The starting design is a nanobody that sits against a largely helical, acidic face of the N-acetyltransferase GCN5 from Paenibacillaceae, using all three CDR loops.

Target: MSRYRFYPMTKDRALQISKWQYEYPYSMYNMDSSEDSILELMNGEYYYALDEHDDLIGFICVGESARVLGGYTAGIYTDLRKLDMGLGLKPDLAGNGRGQEFLSQVLSFLNNQFSGREYQLVVAAFNERAIKVYERIGFVKETHFMSKYEEKELEFISMSYIKKNE

Starting nanobody: EVQLVESGGGVVQPGGSLRLSCAASGSILLFRYMAWYRQAPGKQRELVALIFSNGRIISADSVKGRFTISRVNAKDTVYLQMNSLRPEDTALYYCYMILRGFGDRESYWGQGTLVTVSS

The two are predicted to dock like this:
Amino acid sequence: MSRYRFYPMTKDRALQISKWQYEYPYSMYNMDSSEDSILELMNGEYYYALDEHDDLIGFICVGESARVLGGYTAGIYTDLRKLDMGLGLKPDLAGNGRGQEFLSQVLSFLNNQFSGREYQLVVAAFNERAIKVYERIGFVKETHFMSKYEEKELEFISMSYIKKNE
Amino acid sequence: EVQLVESGGGVVQPGGSLRLSCAASGSILLFRYMAWYRQAPGKQRELVALIFSNGRIISADSVKGRFTISRVNAKDTVYLQMNSLRPEDTALYYCYMILRGFGDRESYWGQGTLVTVSS
Repeated sequence: MSRYRFYPMTKDRALQISKWQYEYPYSMYNMDSSEDSILELMNGEYYYALDEHDDLIGFICVGESARVLGGYTAGIYTDLRKLDMGLGLKPDLAGNGRGQEFLSQVLSFLNNQFSGREYQLVVAAFNERAIKVYERIGFVKETHFMSKYEEKELEFISMSYIKKNE
Repeated sequence: EVQLVESGGGVVQPGGSLRLSCAASGSILLFRYMAWYRQAPGKQRELVALIFSNGRIISADSVKGRFTISRVNAKDTVYLQMNSLRPEDTALYYCYMILRGFGDRESYWGQGTLVTVSS
């Protein structure tokens, strides 16, 4: 039995997720409760995740919502076989060893929803914790690129989940 | 530094139609979503219609069935087709676009184009 269940985003869950506060240096991932943030979460590309106790533990996004501006200039969004993905754990669960299991369950869900697709994500280069989790599951670093964030350039890394039968 | 230029506003009779255009100085493929907002005198700015990069559309209840947002990526332009116009649709209409980006809140507004619905 899957430990986690994934559902299309709802307004109530979007409001809950929009209020999550991450500790420095991950606070750059904070949303606000603005209309723009709720509209983003409600755009049809987001799913929320519940654990076995029906507690909200995270979210995923797929497609255009998972893309980062600098990725377009870096040319990483040209392979139509790749599904861009993103995910986030609830702040109090992040960094407590739950990331690998969550990612494994996310991939199982995506395989069921989008069979025949390969996966790509982008991660800030400073987020070594997330990168290690992605590598353990089988994601491989590919492209390093810069993208603007709050008038600064930050380094990002694209990572792909490589299937053997290519 | 993306500039947004609206056009197509004007004076129209109740029941009439107008098509607003918003031309971007850069590729609209770089935006997370594009929208039209309006502000009537003495009122707060309100969302009229929004189109996401994935093509999904959200419209305000007050304009559903009458207004249609669309985009043409090759022209870097977003449109608002306004049909069955009413006096309460009189407002300054603004184009709005928000860039993609992890945690990025960068957004752009046009100068606005006036729509007046009166006899």

Numbering runs sequentially along each chain, not by an antibody scheme. The binder's Tyr33, Tyr96 and Ile98 gather around target Asp36, while its Arg32 and Arg100 form salt bridges with target Glu40 and Glu64, respectively. CDR2 covers target Leu39 and Asn43, and binder Leu30 rests on target Leu69 and Tyr72. Every structure and effect described here is computed, not measured.

Problem: Can you tell me if L29F/Y33K compromises binding?

Solution: Yes, predicted binding is compromised. In CDR1, Leu29 grazes target Tyr72 and Tyr33 hydrogen-bonds to target Asp36. The variant cannot be placed reliably, and neither substitution can be blamed separately.

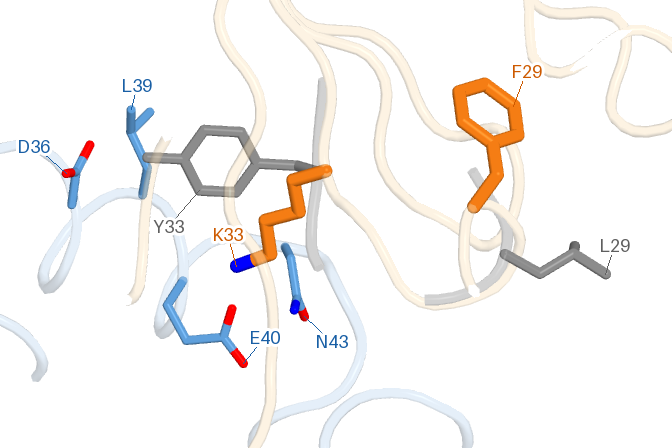
L29F/Y33K laid onto the parent's pose near target Asp36, Leu39 and Glu40, with old side chains gray, new ones orange and target residues blue. Each close-up shows one of several predicted models, with close polar atoms joined by dashes; only those that persist from model to model count as bonds in the text.

Problem: Does R32N reduce binding to the target?

Solution: Yes, it is predicted to. Arg32 in CDR1 pairs with target Glu40. Shorter, neutral asparagine cannot form that salt bridge, which may be why no clear binding mode emerges.

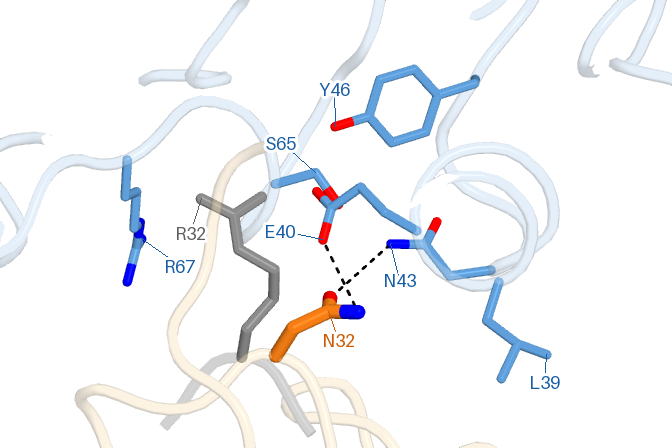
R32N near target Glu40, Asn43 and Ser65.

Problem: Is L50R a gain-of-affinity substitution?

Solution: No, predicted affinity falls. Leu50 in CDR2 lies against target Leu39, and a long, charged arginine probably suits that hydrophobic spot poorly. The variant's placement is uncertain.

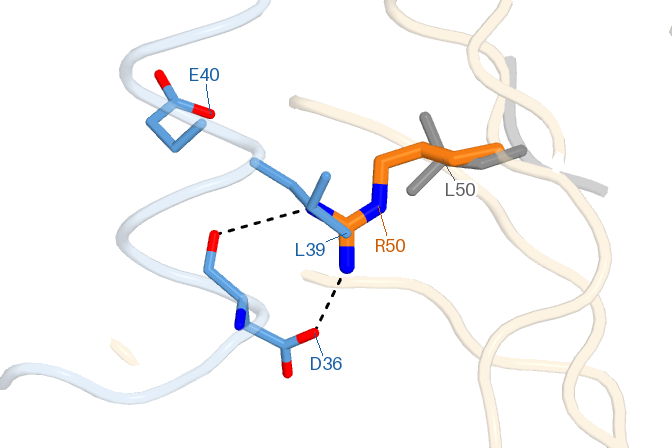
L50R near target Asp36, Leu39 and Glu40.

Problem: R100I: keep or toss, binding-wise?

Solution: Either, as modelled binding is about the same. Arg100 in CDR3 makes polar and packing contacts with target Glu64 and Tyr72, whereas isoleucine leans on target Glu40 instead. The arginine's network thus looks replaceable, though the starting design remains the parent.

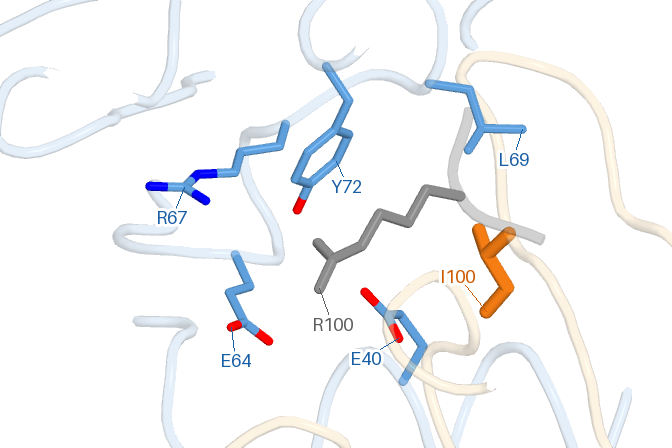
R100I among target Glu40, Glu64 and Tyr72.

Problem: Does S53K/R56H compromise binding?

Solution: Yes, computed binding weakens. In the parent's CDR2, Ser53 hydrogen-bonds to target Glu64 and Arg56 lies across target Asn43 and Gly44. Disturbing either could matter, but there is no dependable structure of the variant to settle it.

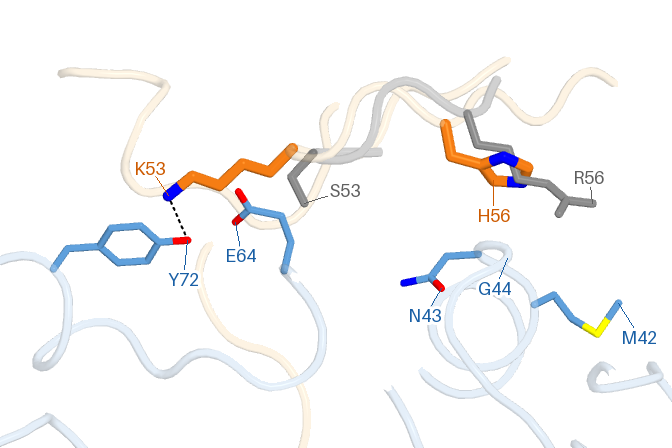
S53K/R56H near target Asn43, Gly44 and Glu64.

Problem: Does L30M/F52Y/R56L reduce binding to the target?

Solution: No, it increases predicted binding, and this becomes the parent. In CDR2, Tyr52 retains phenylalanine's packing against target Leu39 and Asn43 and adds a hydrogen bond to the Leu39 backbone. Binder Met30 keeps target Leu69 but lets go of Tyr72, and binder Leu56 keeps target Asn43 but not Gly44. The new bond is a possible contributor, although this step does not isolate it.

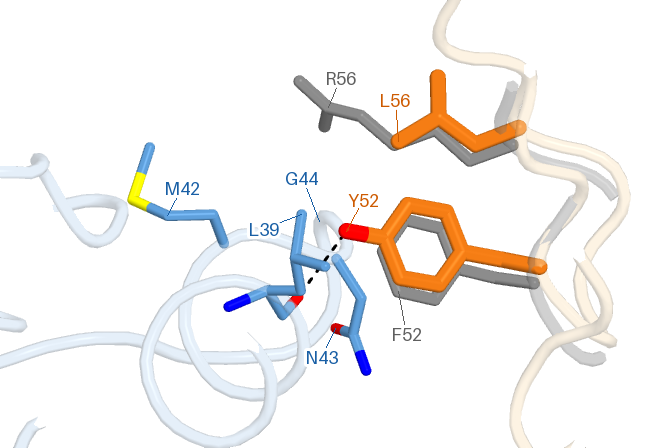
F52Y and R56L near target Leu39, Met42 and Asn43.

Problem: Is G101D a gain-of-affinity substitution?

Solution: Yes, predicted affinity improves, and Asp101 is carried forward. The CDR3 glycine skims target Arg67, Val68 and Leu69, and aspartate skims only Leu69. However, binder Asp104 gains a hydrogen bond to the backbone of target Glu150, so replacing flexible glycine may help by reshaping the loop.

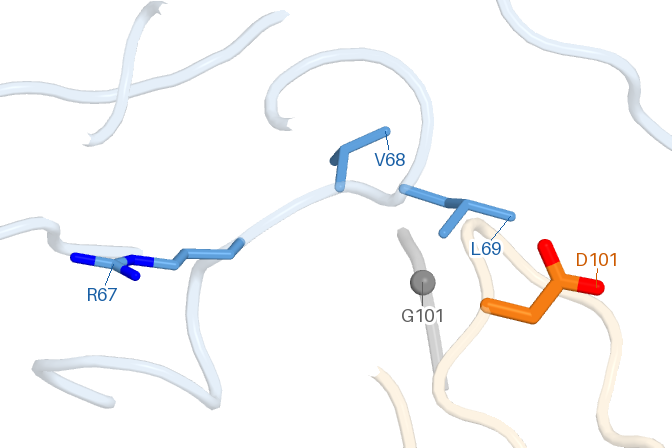
G101D beside target Arg67, Val68 and Leu69.

Problem: L29A/I98L/R105H: keep or toss?

Solution: Either; expected binding is essentially unaffected, and the parent stays. Binder position 29 has no stable contact before or after. In CDR3, Leu98 meets target Asp36 as isoleucine does, and His105, like arginine, only brushes the area around target Asp36 and Ser37.

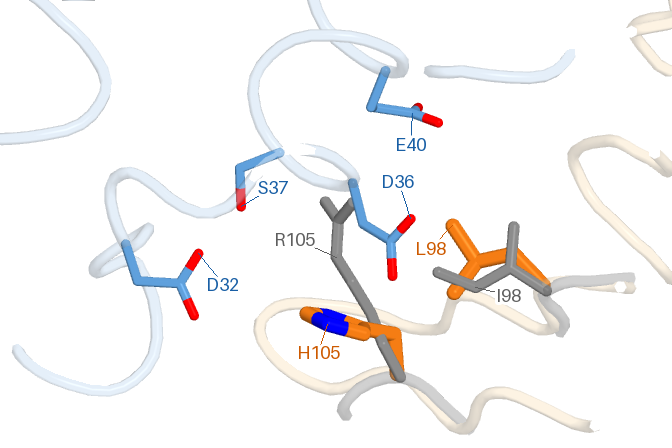
I98L and R105H near target Asp36, Ser37 and Glu40.

Problem: Can you tell me if S107A compromises binding?

Solution: Yes, modelled binding suffers. Neither side chain at this CDR3 position holds a contact with the target, and binder Asp104 even gains packing against target Glu150. The contacts do not explain the loss.

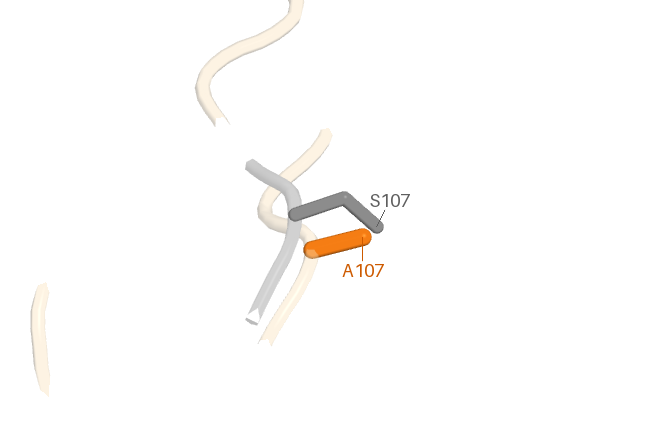
S107A, with no target residue close enough to draw.

Problem: Does I98L alone reduce binding to the target?

Solution: No, predicted binding increases, and Leu98 joins the parent. It preserves the contact with target Asp36 and also reaches Glu40, so leucine's different branching seems to fit this helix better. Its earlier companions, L29A and R105H, may have masked the benefit.

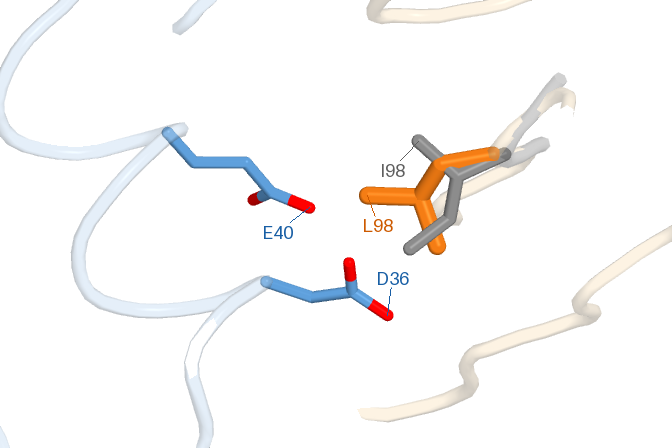
I98L beside target Asp36 and Glu40.

Problem: Is Y33F/L99Q a gain-of-affinity pair?

Solution: Yes, computed affinity improves, and both are kept. Binder position 33 gives up its hydrogen bond to target Asp36, while its packing extends from target Leu39 to Asp36 and Glu40. Gln99 in CDR3 touches target Leu69 as leucine does, and binder Arg32 gains contacts with target Glu40 and Ser65. Broader ring packing may outweigh the lost hydroxyl, but the two substitutions are not separated.

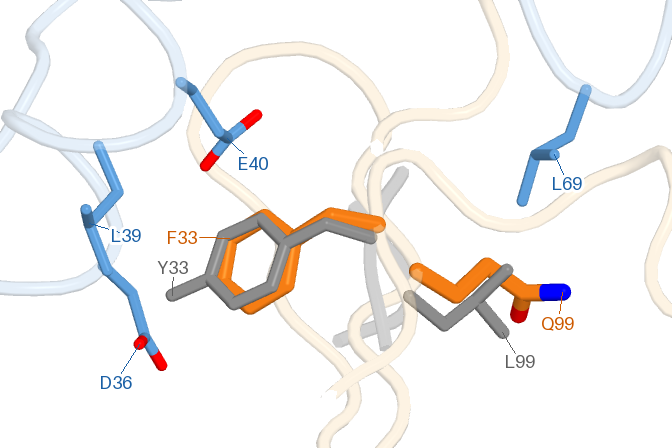
Y33F/L99Q with target Asp36, Leu39, Glu40 and Leu69.

Problem: E106V: keep or toss, binding-wise?

Solution: Either, since predicted binding hardly moves; the parent retains Glu106. Neither residue at this CDR3 site engages the target steadily. Elsewhere the loop gains a hydrogen bond to the backbone of target Lys148 and loses contacts with target Val68 and Met28, perhaps an even trade.

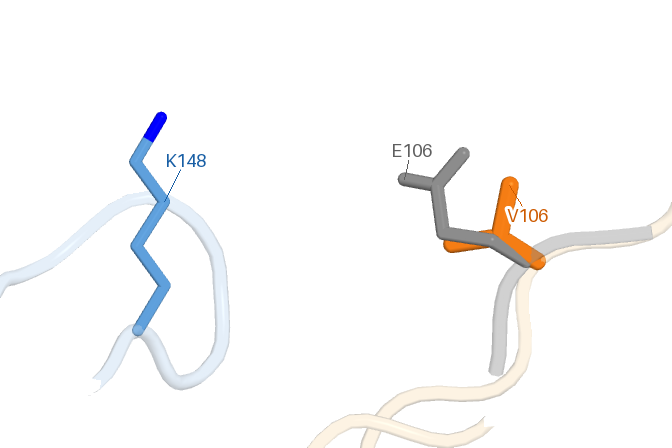
E106V near target Lys148.

Problem: Does the reversion Y52F compromise binding?

Solution: No, modelled binding is intact, though Tyr52 stays in the parent. Phenylalanine loses the hydrogen bond to the backbone of target Leu39 but still covers that residue and Asn43. The ring appears to matter more than the hydroxyl, which casts doubt on that bond as the source of the earlier gain.

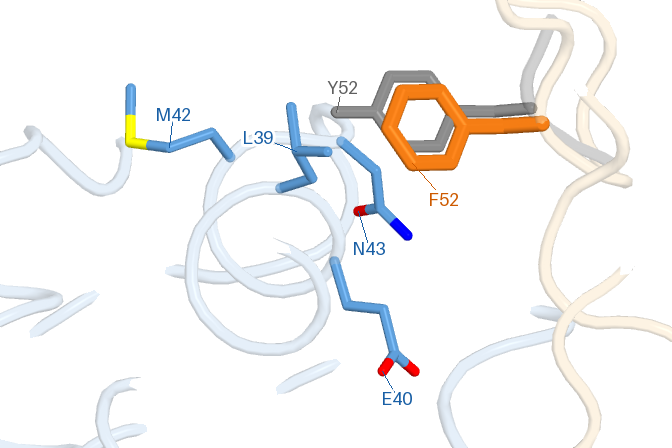
Y52F near target Leu39, Met42 and Asn43.

Problem: Does F33W/Y52W reduce binding to the target?

Solution: Yes, predicted binding drops sharply. Both tryptophans still meet target Leu39, and contact with target Glu40 passes from binder position 33 to 52. Meanwhile, binder Tyr96 loses its packing and Arg105 its salt bridge with target Asp36, and binder Leu98 leaves target Glu40. The larger rings may be wedging CDR3 away.

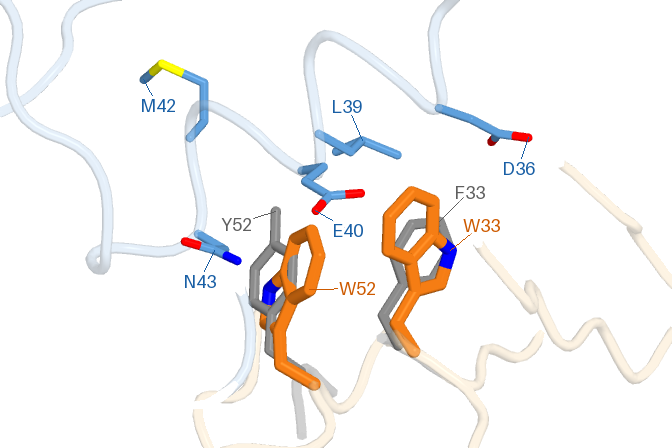
F33W/Y52W near target Asp36, Leu39, Glu40 and Asn43.

Problem: Is F33R/L50A/S53K a gain-of-affinity combination?

Solution: No, expected affinity is greatly reduced, and no trustworthy arrangement is found. Binder Phe33 and Leu50 both cover target Leu39 in the parent, and binder Ser53 bonds to target Glu64. Added positive charge apparently cannot replace those contacts, even on an acidic surface.

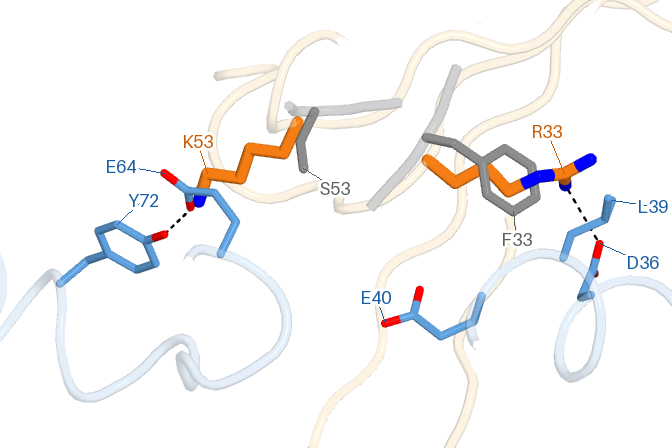
F33R and S53K near target Asp36, Leu39, Glu40 and Glu64.

Problem: F31L: keep or toss?

Solution: Keep; predicted binding improves, making this the parent. Neither residue at this CDR1 position has a lasting target contact, so the effect is probably indirect. Binder Leu29, Met30 and Phe102 gain packing against target Leu69, Val68 and Tyr149, respectively, while binder Arg32 releases target Ser65 and Arg67.

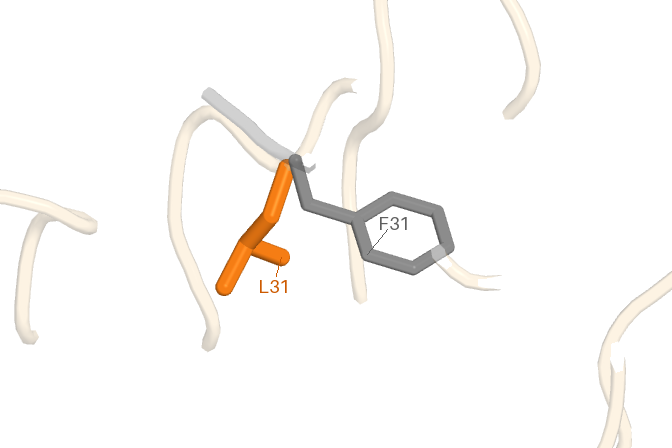
F31L, with no target residue near enough to show.

Problem: Can you tell me if L29I/L50A/D101F compromises binding?

Solution: Yes, computed binding is severely compromised. Binder Ala50 falls short of target Leu39, and binder Phe101 touches target Leu69 without aspartate's hydrogen bond to its backbone. Binder Ile29 adds target Tyr72 to its Leu69 contact, while binder Met30 and Arg32 shift toward target Glu64. The lost contacts plausibly unseat the interface, but no single substitution can be blamed.

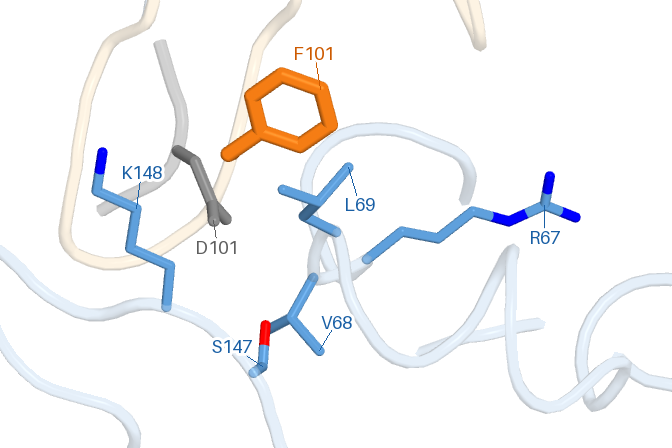
D101F near target Val68, Leu69 and Lys148.

The best design overall is the parent reached with F31L. It carries L30M/F31L/Y33F/F52Y/R56L/I98L/L99Q/G101D, has a confidently modelled interface, and is predicted to bind far better than the start.

Final nanobody: EVQLVESGGGVVQPGGSLRLSCAASGSILMLRFMAWYRQAPGKQRELVALIYSNGLIISADSVKGRFTISRVNAKDTVYLQMNSLRPEDTALYYCYMLQRDFGDRESYWGQGTLVTVSS

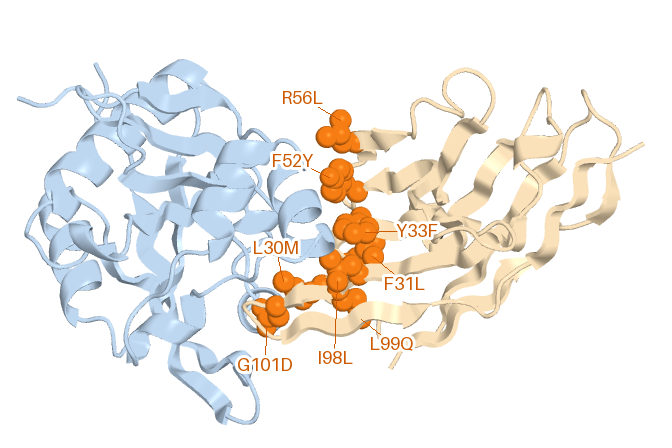
The final complex, with the target pale blue, the binder pale orange and side chains that differ from the start as orange spheres.

The predictions favor a snug hydrophobic cover over the target helix bearing Asp36, Leu39 and Glu40. On the binder, that means phenylalanine at 33, leucines at 50 and 98, and tyrosine or phenylalanine at 52. Polar partners surround this core: binder Arg32 pairs with target Glu40, binder Tyr96 and Arg105 with target Asp36, and binder Ser53 and Asn54 with target Glu64 and Glu45. Not all are tested individually, and binder Arg100 tolerates isoleucine in the starting design.

At the target's Val68 and Leu69 patch, the best model uses binder Leu29, Met30 and Asp101, apparently helped indirectly by Leu31. The predictions argue against trading binder Arg32 for asparagine, Leu50 for arginine, or Ser107 for alanine. They also disfavor paired tryptophans at 33 and 52, and the combinations that shrink Leu50 or put positive charge at 33 or 53. Acidic as this surface is, it seems to reward close fit more than extra positive charge.